The target was a KEOPS complex subunit, with this sequence: MESVSTTLTINGSKSHVDALFAGISADDPDTFEAKIIENEDGFQLRILVVGENLTTVRNTVDDLLACLGAIESTLNSLE

The starting antibody Fv, numbered sequentially along each chain, was: VH: QITLKESGPTLVKPTQTLTLTCTFSGFPHDKSFAGYSWIRQPPGKALEWLASIYGEKNKFYNPSLKSRLTVTKDTSKNQVVLTMTNMDPVDTATYYCARLKFYYFAYWGQGTLVTVSS VL: DIQMTQSPSSLSTSVGDRVTITCRASQDISDFLAWYQQKPGKAPKLLIYDATYLQSGVASRFSGSGSGTDFTFTISSLQPEDVATYFCQQDLTPPFTFGQGTKLEIK

The two are predicted to dock like this:
Amino acid sequence: MESVSTTLTINGSKSHVDALFAGISADDPDTFEAKIIENEDGFQLRILVVGENLTTVRNTVDDLLACLGAIESTLNSLE
Amino acid sequence: QITLKESGPTLVKPTQTLTLTCTFSGFPHDKSFAGYSWIRQPPGKALEWLASIYGEKNKFYNPSLKSRLTVTKDTSKNQVVLTMTNMDPVDTATYYCARLKFYYFAYWGQGTLVTVSS
Amino acid sequence: DIQMTQSPSSLSTSVGDRVTITCRASQDISDFLAWYQQKPGKAPKLLIYDATYLQSGVASRFSGSGSGTDFTFTISSLQPEDVATYFCQQDLTPPFTFGQGTKLEIK
Repeated sequence: MESVSTTLTINGSKSHVDALFAGISADDPDTFEAKIIENEDGFQLRILVVGENLTTVRNTVDDLLACLGAIESTLNSLE
Repeated sequence: QITLKESGPTLVKPTQTLTLTCTFSGFPHDKSFAGYSWIRQPPGKALEWLASIYGEKNKFYNPSLKSRLTVTKDTSKNQVVLTMTNMDPVDTATYYCARLKFYYFAYWGQGTLVTVSS
Repeated sequence: DIQMTQSPSSLSTSVGDRVTITCRASQDISDFLAWYQQKPGKAPKLLIYDATYLQSGVASRFSGSGSGTDFTFTISSLQPEDVATYFCQQDLTPPFTFGQGTKLEIK
């Protein structure tokens, strides 16, 4: 069985995207790769997830979304 | 001083199995989850992606060649190995090893020409 | 599979001229496109990633633009060392595919 991959894309302001990137990078990840790009509409966080099967990728994405959501909640409370 | 270097035979007879080794070094953030690829280029023709490997387990193959290809990585030896079975004269090409960022090829080896001839 | 079609297949122009090469994808690839330079007898070198971003160490005369299916690569002022074949590559989904190349020469 070939491996599975997906790319997550999150748009936001520079400060928002910087915070999300820092938060997910804090544990020296070995299950995904991330980068920030700038476009006309602002900034974008891109995350590549690769795993042996769908279950592995789903678990990694679930963990990422939980982490990103927690960071986003904190950022929104600091308005 | 990022380097990738391909090694292996330069002449192979039809039906034989080709084994190429890529030795890499100089990547300051190189972790076990690092992506490497093999790409080939027949003389005067377009580049063709063959296979990619992330870490030691996550493998992707060009569907048109999948039955003939195996890619492996030994992180402790800084090596990625391509095996291609049942070589044919149409497989004559320069074979490149490359380091991935996401799915684009950020750093390339010098390539090795493999000629398949009787 | 996503086919990548480049235009023109070859181009001859003068030092200092602006060079434009186009790449068309057979389906929407957003901005998942890279550009490579390959000098005679050498390996390809990454110039542009994500359609518009310069790889580290690449001269600022090189640029890329476009999104979706139509992409453009530009050299703002051609230099003698830019004689090469240029390729685009989609990096959205396997199999990763390359354009057939544009051979650039100086007249």

None of these binders was made or assayed, so every structure and binding effect here is a prediction.

The first step, heavy-chain F102->G, was predicted to be severely damaging. In the starting design this CDR-H3 phenylalanine lay against target strand residues E33, A34, K35, R46, I47 and L48, and its backbone hydrogen-bonded to E33. The glycine variant could not be placed reliably on the target, which suggested that the ring anchored the interface. The starting design remained the incumbent, the best so far.

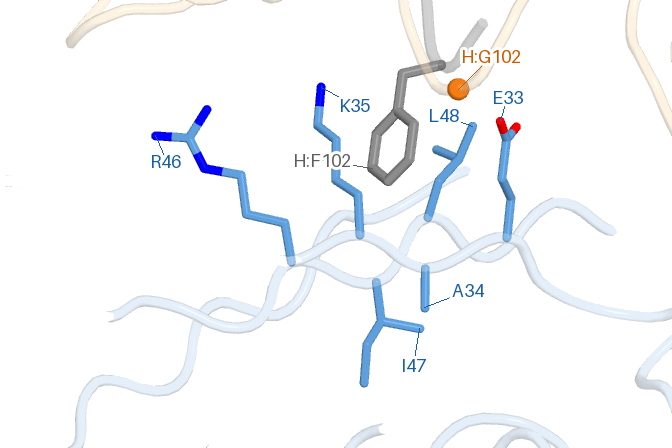
Heavy-chain F102->G is overlaid on the earlier pose near target E33, K35 and L48, with the old side chain gray, the new residue orange and target residues blue. In every panel, a dashed line is a polar contact in that particular model; only those that persist from model to model count as bonds in the text.

Step two combined heavy-chain Y54->F and K59->N in CDR-H2 and was predicted to be tolerated, with no clear change. F54 covered target L48 and V50 as the tyrosine had, and N59 kept the hydrogen bonds to target S3. Those bonds used the binder's backbone, which probably explained the indifference to the side chain. Neither substitution was kept.

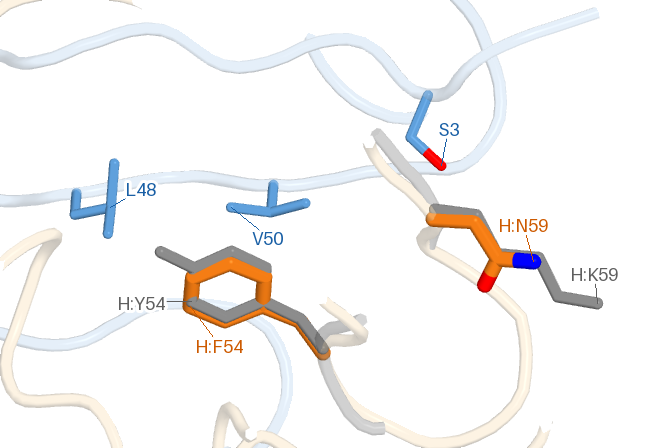
Heavy-chain Y54->F and K59->N are shown with target S3, L48 and V50.

Heavy-chain S32->K, in step three, was predicted to be advantageous. The CDR-H1 serine had no consistent partner, whereas lysine rested against target D30. A longer, positive side chain plausibly suited this acidic loop, although no salt bridge was seen. This variant became the incumbent.

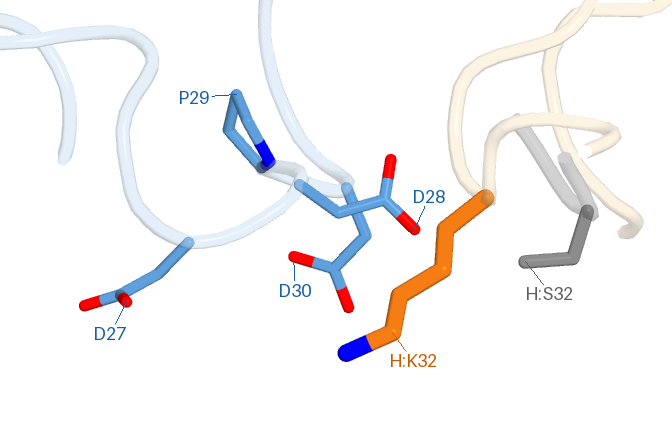
Heavy-chain S32->K is shown beside target D27, D28, P29 and D30.

Step four paired heavy-chain K32->S with F102->M, giving what was expected to be a weaker binder. Serine still touched target D30 and this time hydrogen-bonded to D28. Methionine preserved most of the ring's contacts but missed target I47, and the incumbent's hydrogen bond from heavy-chain Y54 to target E33 disappeared. Because the pair also undid the previous gain, the cost of methionine itself was unclear. Both were dropped.

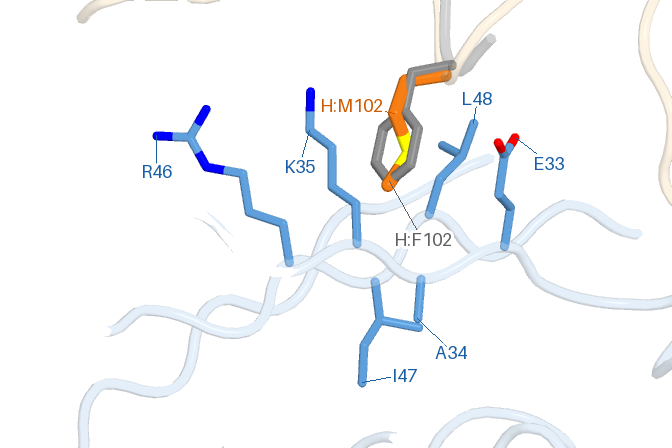
Heavy-chain F102->M is shown among target E33, K35, I47 and L48.

In step five, heavy-chain F102->Y was predicted to be damaging. Tyrosine added hydrogen bonds to the backbone of target E33, K35 and R46 but stopped packing against R46 and I47. Elsewhere, heavy-chain F33 reached target L48, and heavy-chain Y54 lost its bond to target E33. The new polar contacts apparently did not repay a poorer fit of the ring, and F102 stayed.

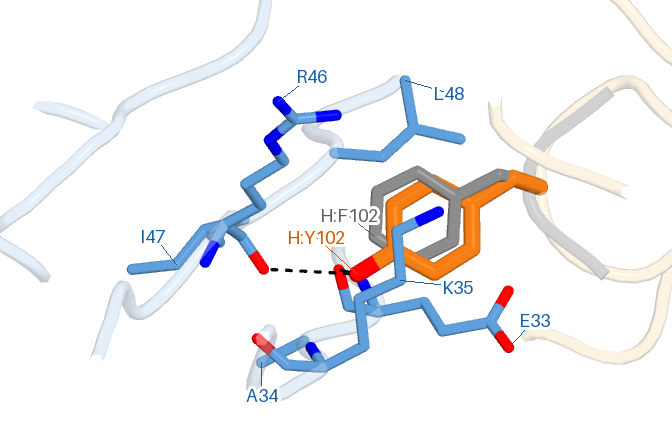
Heavy-chain F102->Y is shown with target E33, K35, R46 and I47.

A much weaker binder was expected from step six, heavy-chain F102->L with light-chain Y53->S. In the incumbent, this CDR-L2 tyrosine lay against target I37 and E38 and hydrogen-bonded to the E38 backbone. With both aromatic rings gone, no dependable binding arrangement emerged, so this step could not apportion the loss. The incumbent stood.

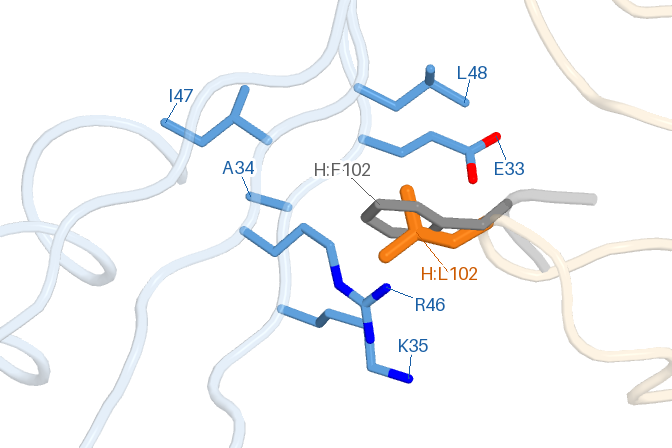
Heavy-chain F102->L is shown against target E33 to K35 and R46 to L48.

Step seven, heavy-chain Y103->L with light-chain F96->L, was predicted to be advantageous. In CDR-H3, L103 gave up the tyrosine's hydrogen bond to target S5 but stayed against L48, while light-chain position 96 in CDR-L3 had no lasting target contact either way. Heavy-chain F33 and F60 picked up target L48 and V4, respectively, so the smaller side chains may have let neighbouring loops settle closer. The bond from heavy-chain Y54 to target E33 was lost here too, suggesting it was dispensable. Both substitutions were carried forward.

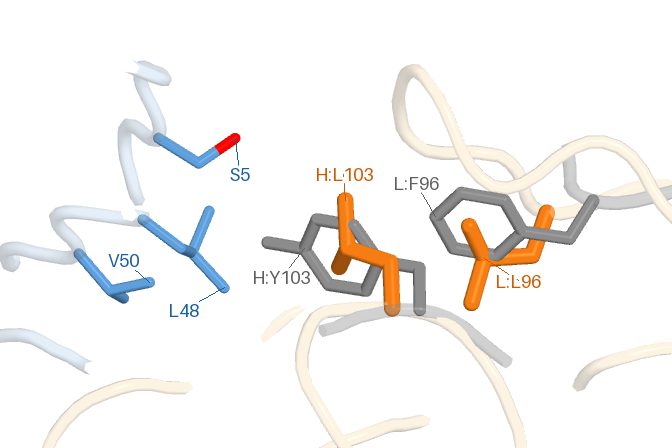
Heavy-chain Y103->L and light-chain F96->L are shown with target S5, L48 and V50.

On its own in step eight, heavy-chain F102->L was predicted to be severely damaging. The phenylalanine's broad contact with the target strands gave way to a complex too uncertain to interpret, even with light-chain Y53 intact. Hydrophobicity alone therefore seemed insufficient, and the ring's size and flat face probably mattered. The leucine was discarded.

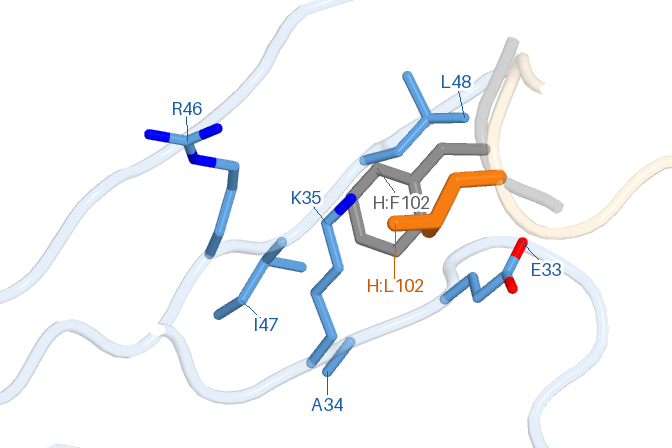
Heavy-chain F102->L is overlaid on the earlier pose beside target E33, K35, R46 and L48.

Step nine introduced heavy-chain D30->E and Y61->R, and the result was expected to be a stronger binder. In CDR-H2, Y61 had leaned on target M1, whereas R61 engaged target E2 through packing, a salt bridge and a hydrogen bond from its own backbone. Heavy-chain position 30 in CDR-H1 only grazed target D28 before and after. The new charge pair was the likelier explanation, though the substitutions were not separated. Both entered the incumbent.

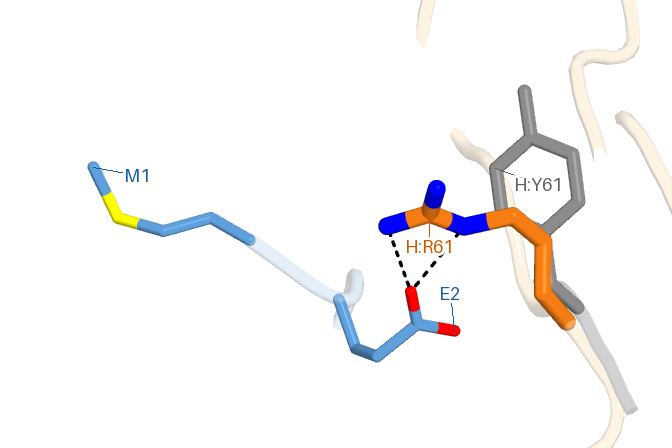
Heavy-chain Y61->R is shown next to target M1 and E2.

Heavy-chain L103->V and light-chain F32->Q, together in step ten, were predicted to be damaging. The shorter valine scarcely reached target L48. In CDR-L1, the phenylalanine had covered target T7 and R46, while glutamine only brushed R46. Packing thinned at both sites, so either could have contributed, and neither was retained.

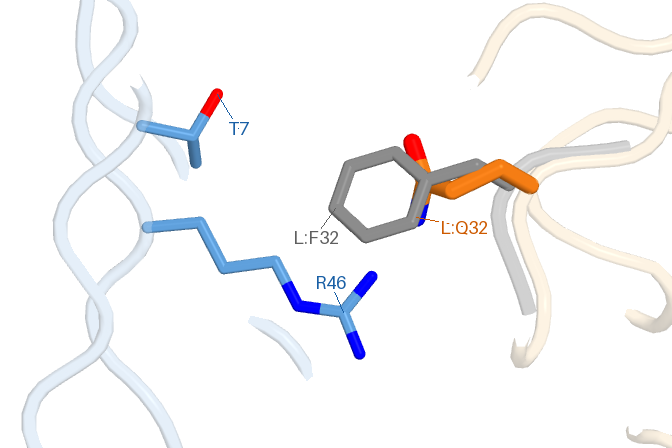
Light-chain F32->Q is shown with target T7 and R46.

Step eleven, heavy-chain N58->D, was expected to yield a weaker binder. This CDR-H2 residue still sat on target V50 and G51 and still hydrogen-bonded to the backbone of E52, but it now held a negative charge close to that glutamate. With the shape nearly unchanged, repulsion was the natural inference. The incumbent kept its asparagine.

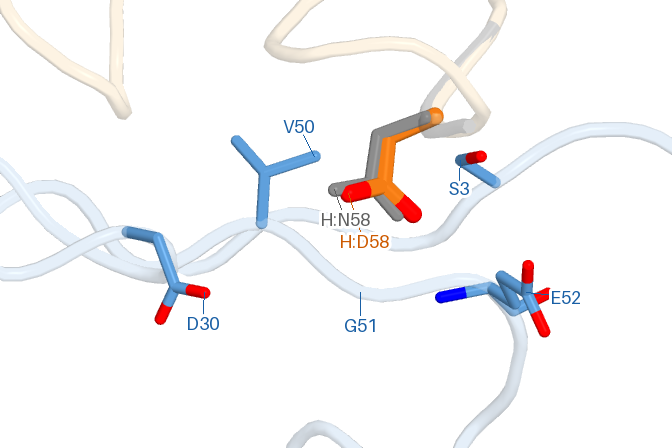
Heavy-chain N58->D is shown near target V50, G51 and E52.

In step twelve, the heavy-chain pair K57->Q and F60->Y was predicted to be damaging. Glutamine still touched target E52 but removed a positive charge beside it. Tyrosine kept target S3 and V50, yet traded packing on V4 and S5 for a hydrogen bond to S5. Either the lost charge or the lost packing could have been responsible, and both CDR-H2 substitutions were set aside.

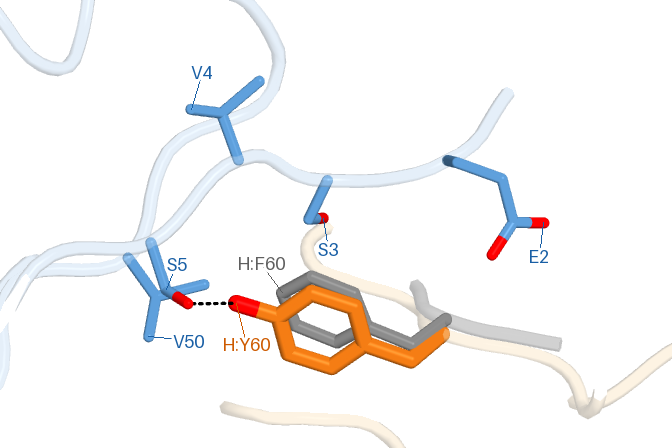
Heavy-chain F60->Y is shown with target S3, V4, S5 and V50.

Step thirteen joined heavy-chain R61->Y to light-chain D31->G and was expected to give a weaker binder. Tyrosine lost the arginine's salt bridge to target E2, and glycine in CDR-L1 lost the aspartate's salt bridge to target R46, each leaving only a glancing contact. Heavy-chain framework residue K66 formed a bridge to target E2 instead, apparently without making up the difference. The incumbent was unchanged.

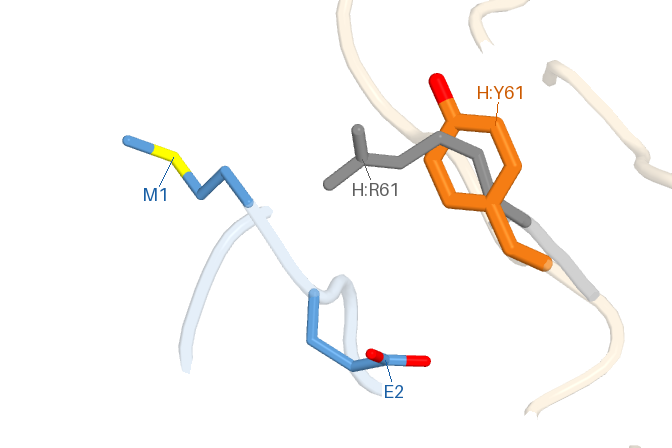
Heavy-chain R61->Y is shown beside target M1 and E2.

Heavy-chain K32->Y with F102->L, in step fourteen, was predicted to be severely damaging. The incumbent's lysine lay against target D28 and D30, with its backbone bonded to D28, but the variant gave no trustworthy complex for comparison. Since F102->L had done similar harm alone, little could be learned about the tyrosine. Neither was adopted.

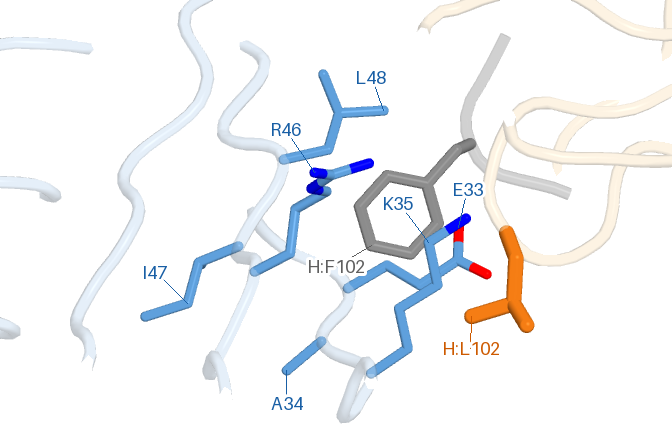
Heavy-chain F102->L is superimposed on the earlier pose among target A34, K35, I47 and L48.

Step fifteen, heavy-chain F102->G with light-chain Y53->S, was expected to produce a far weaker binder. It removed both the CDR-H3 ring on the target strands and the tyrosine that met target I37 and the E38 backbone, and no reliable placement remained. The glycine alone had been enough for such a loss in step one, so the effect of the serine stayed unresolved. The pair was rejected.

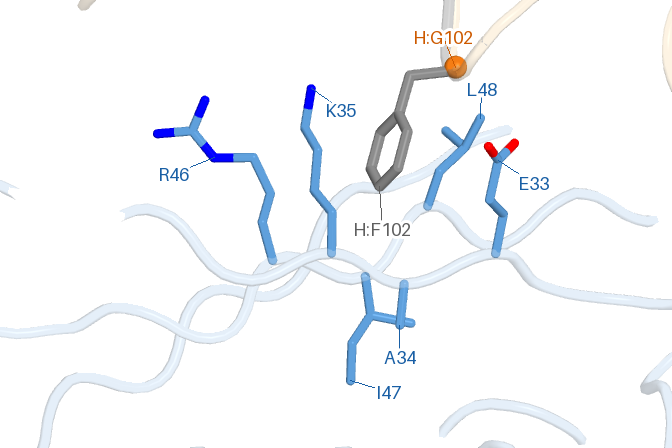
Heavy-chain F102->G is superimposed on the earlier pose with target E33 to K35 and R46 to L48.

In step sixteen, heavy-chain K32->R and F33->Y were predicted to be damaging. Arginine gained a salt bridge to target D30 but let go of D28. Tyrosine hydrogen-bonded to the backbone of target L48 and V50 but no longer packed against L48. This resembled the trade seen with tyrosine at heavy-chain positions 60 and 102, although the arginine could equally have carried the cost. Neither was kept.

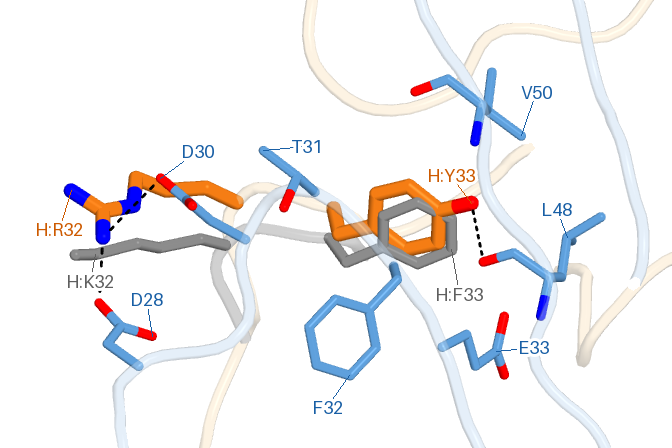
Heavy-chain K32->R and F33->Y are shown with target D28, D30, L48 and V50.

The best design overall was the incumbent from step nine, which was expected to be a much stronger binder than the start and had a confidently modelled interface. It carried heavy-chain D30->E, S32->K, Y61->R and Y103->L, plus light-chain F96->L.

Its sequence was: VH: QITLKESGPTLVKPTQTLTLTCTFSGFPHEKKFAGYSWIRQPPGKALEWLASIYGEKNKFRNPSLKSRLTVTKDTSKNQVVLTMTNMDPVDTATYYCARLKFLYFAYWGQGTLVTVSS VL: DIQMTQSPSSLSTSVGDRVTITCRASQDISDFLAWYQQKPGKAPKLLIYDATYLQSGVASRFSGSGSGTDFTFTISSLQPEDVATYFCQQDLTPPLTFGQGTKLEIK

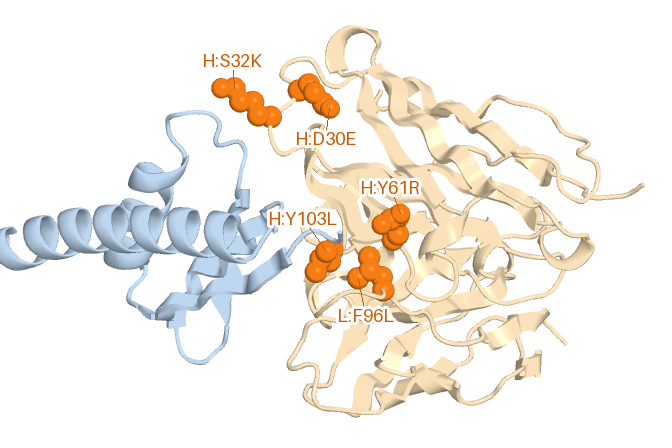
The whole final complex is shown with the target pale blue, the binder pale orange and the side chains that differ from the start as orange spheres.

Above all, the predictions favored phenylalanine at heavy-chain 102, lying across target E33 to K35 and R46 to L48. Around it they favored hydrophobic cover of target L48 and V50 by heavy-chain F33, F60, L103 and an aromatic residue at 54. At the acidic edges, the preferred designs had heavy-chain K32 by target D28 and D30, heavy-chain R61 by target E2, and heavy-chain K57 and neutral N58 by target E52. Heavy-chain 59 held target S3 through its backbone and accepted lysine or asparagine. Light-chain D31 and D50 answered the target's basic patch at R46 and K35, while light-chain F32 and Y53 supplied aromatic packing, though none of these was varied alone.

The predictions argued against shrinking heavy-chain F102 or placing an acid beside target E52. They also disfavored variants that gave up the salt bridges to target E2 and R46, or that turned a well-packed phenylalanine into tyrosine, gaining hydrogen bonds at the expense of packing.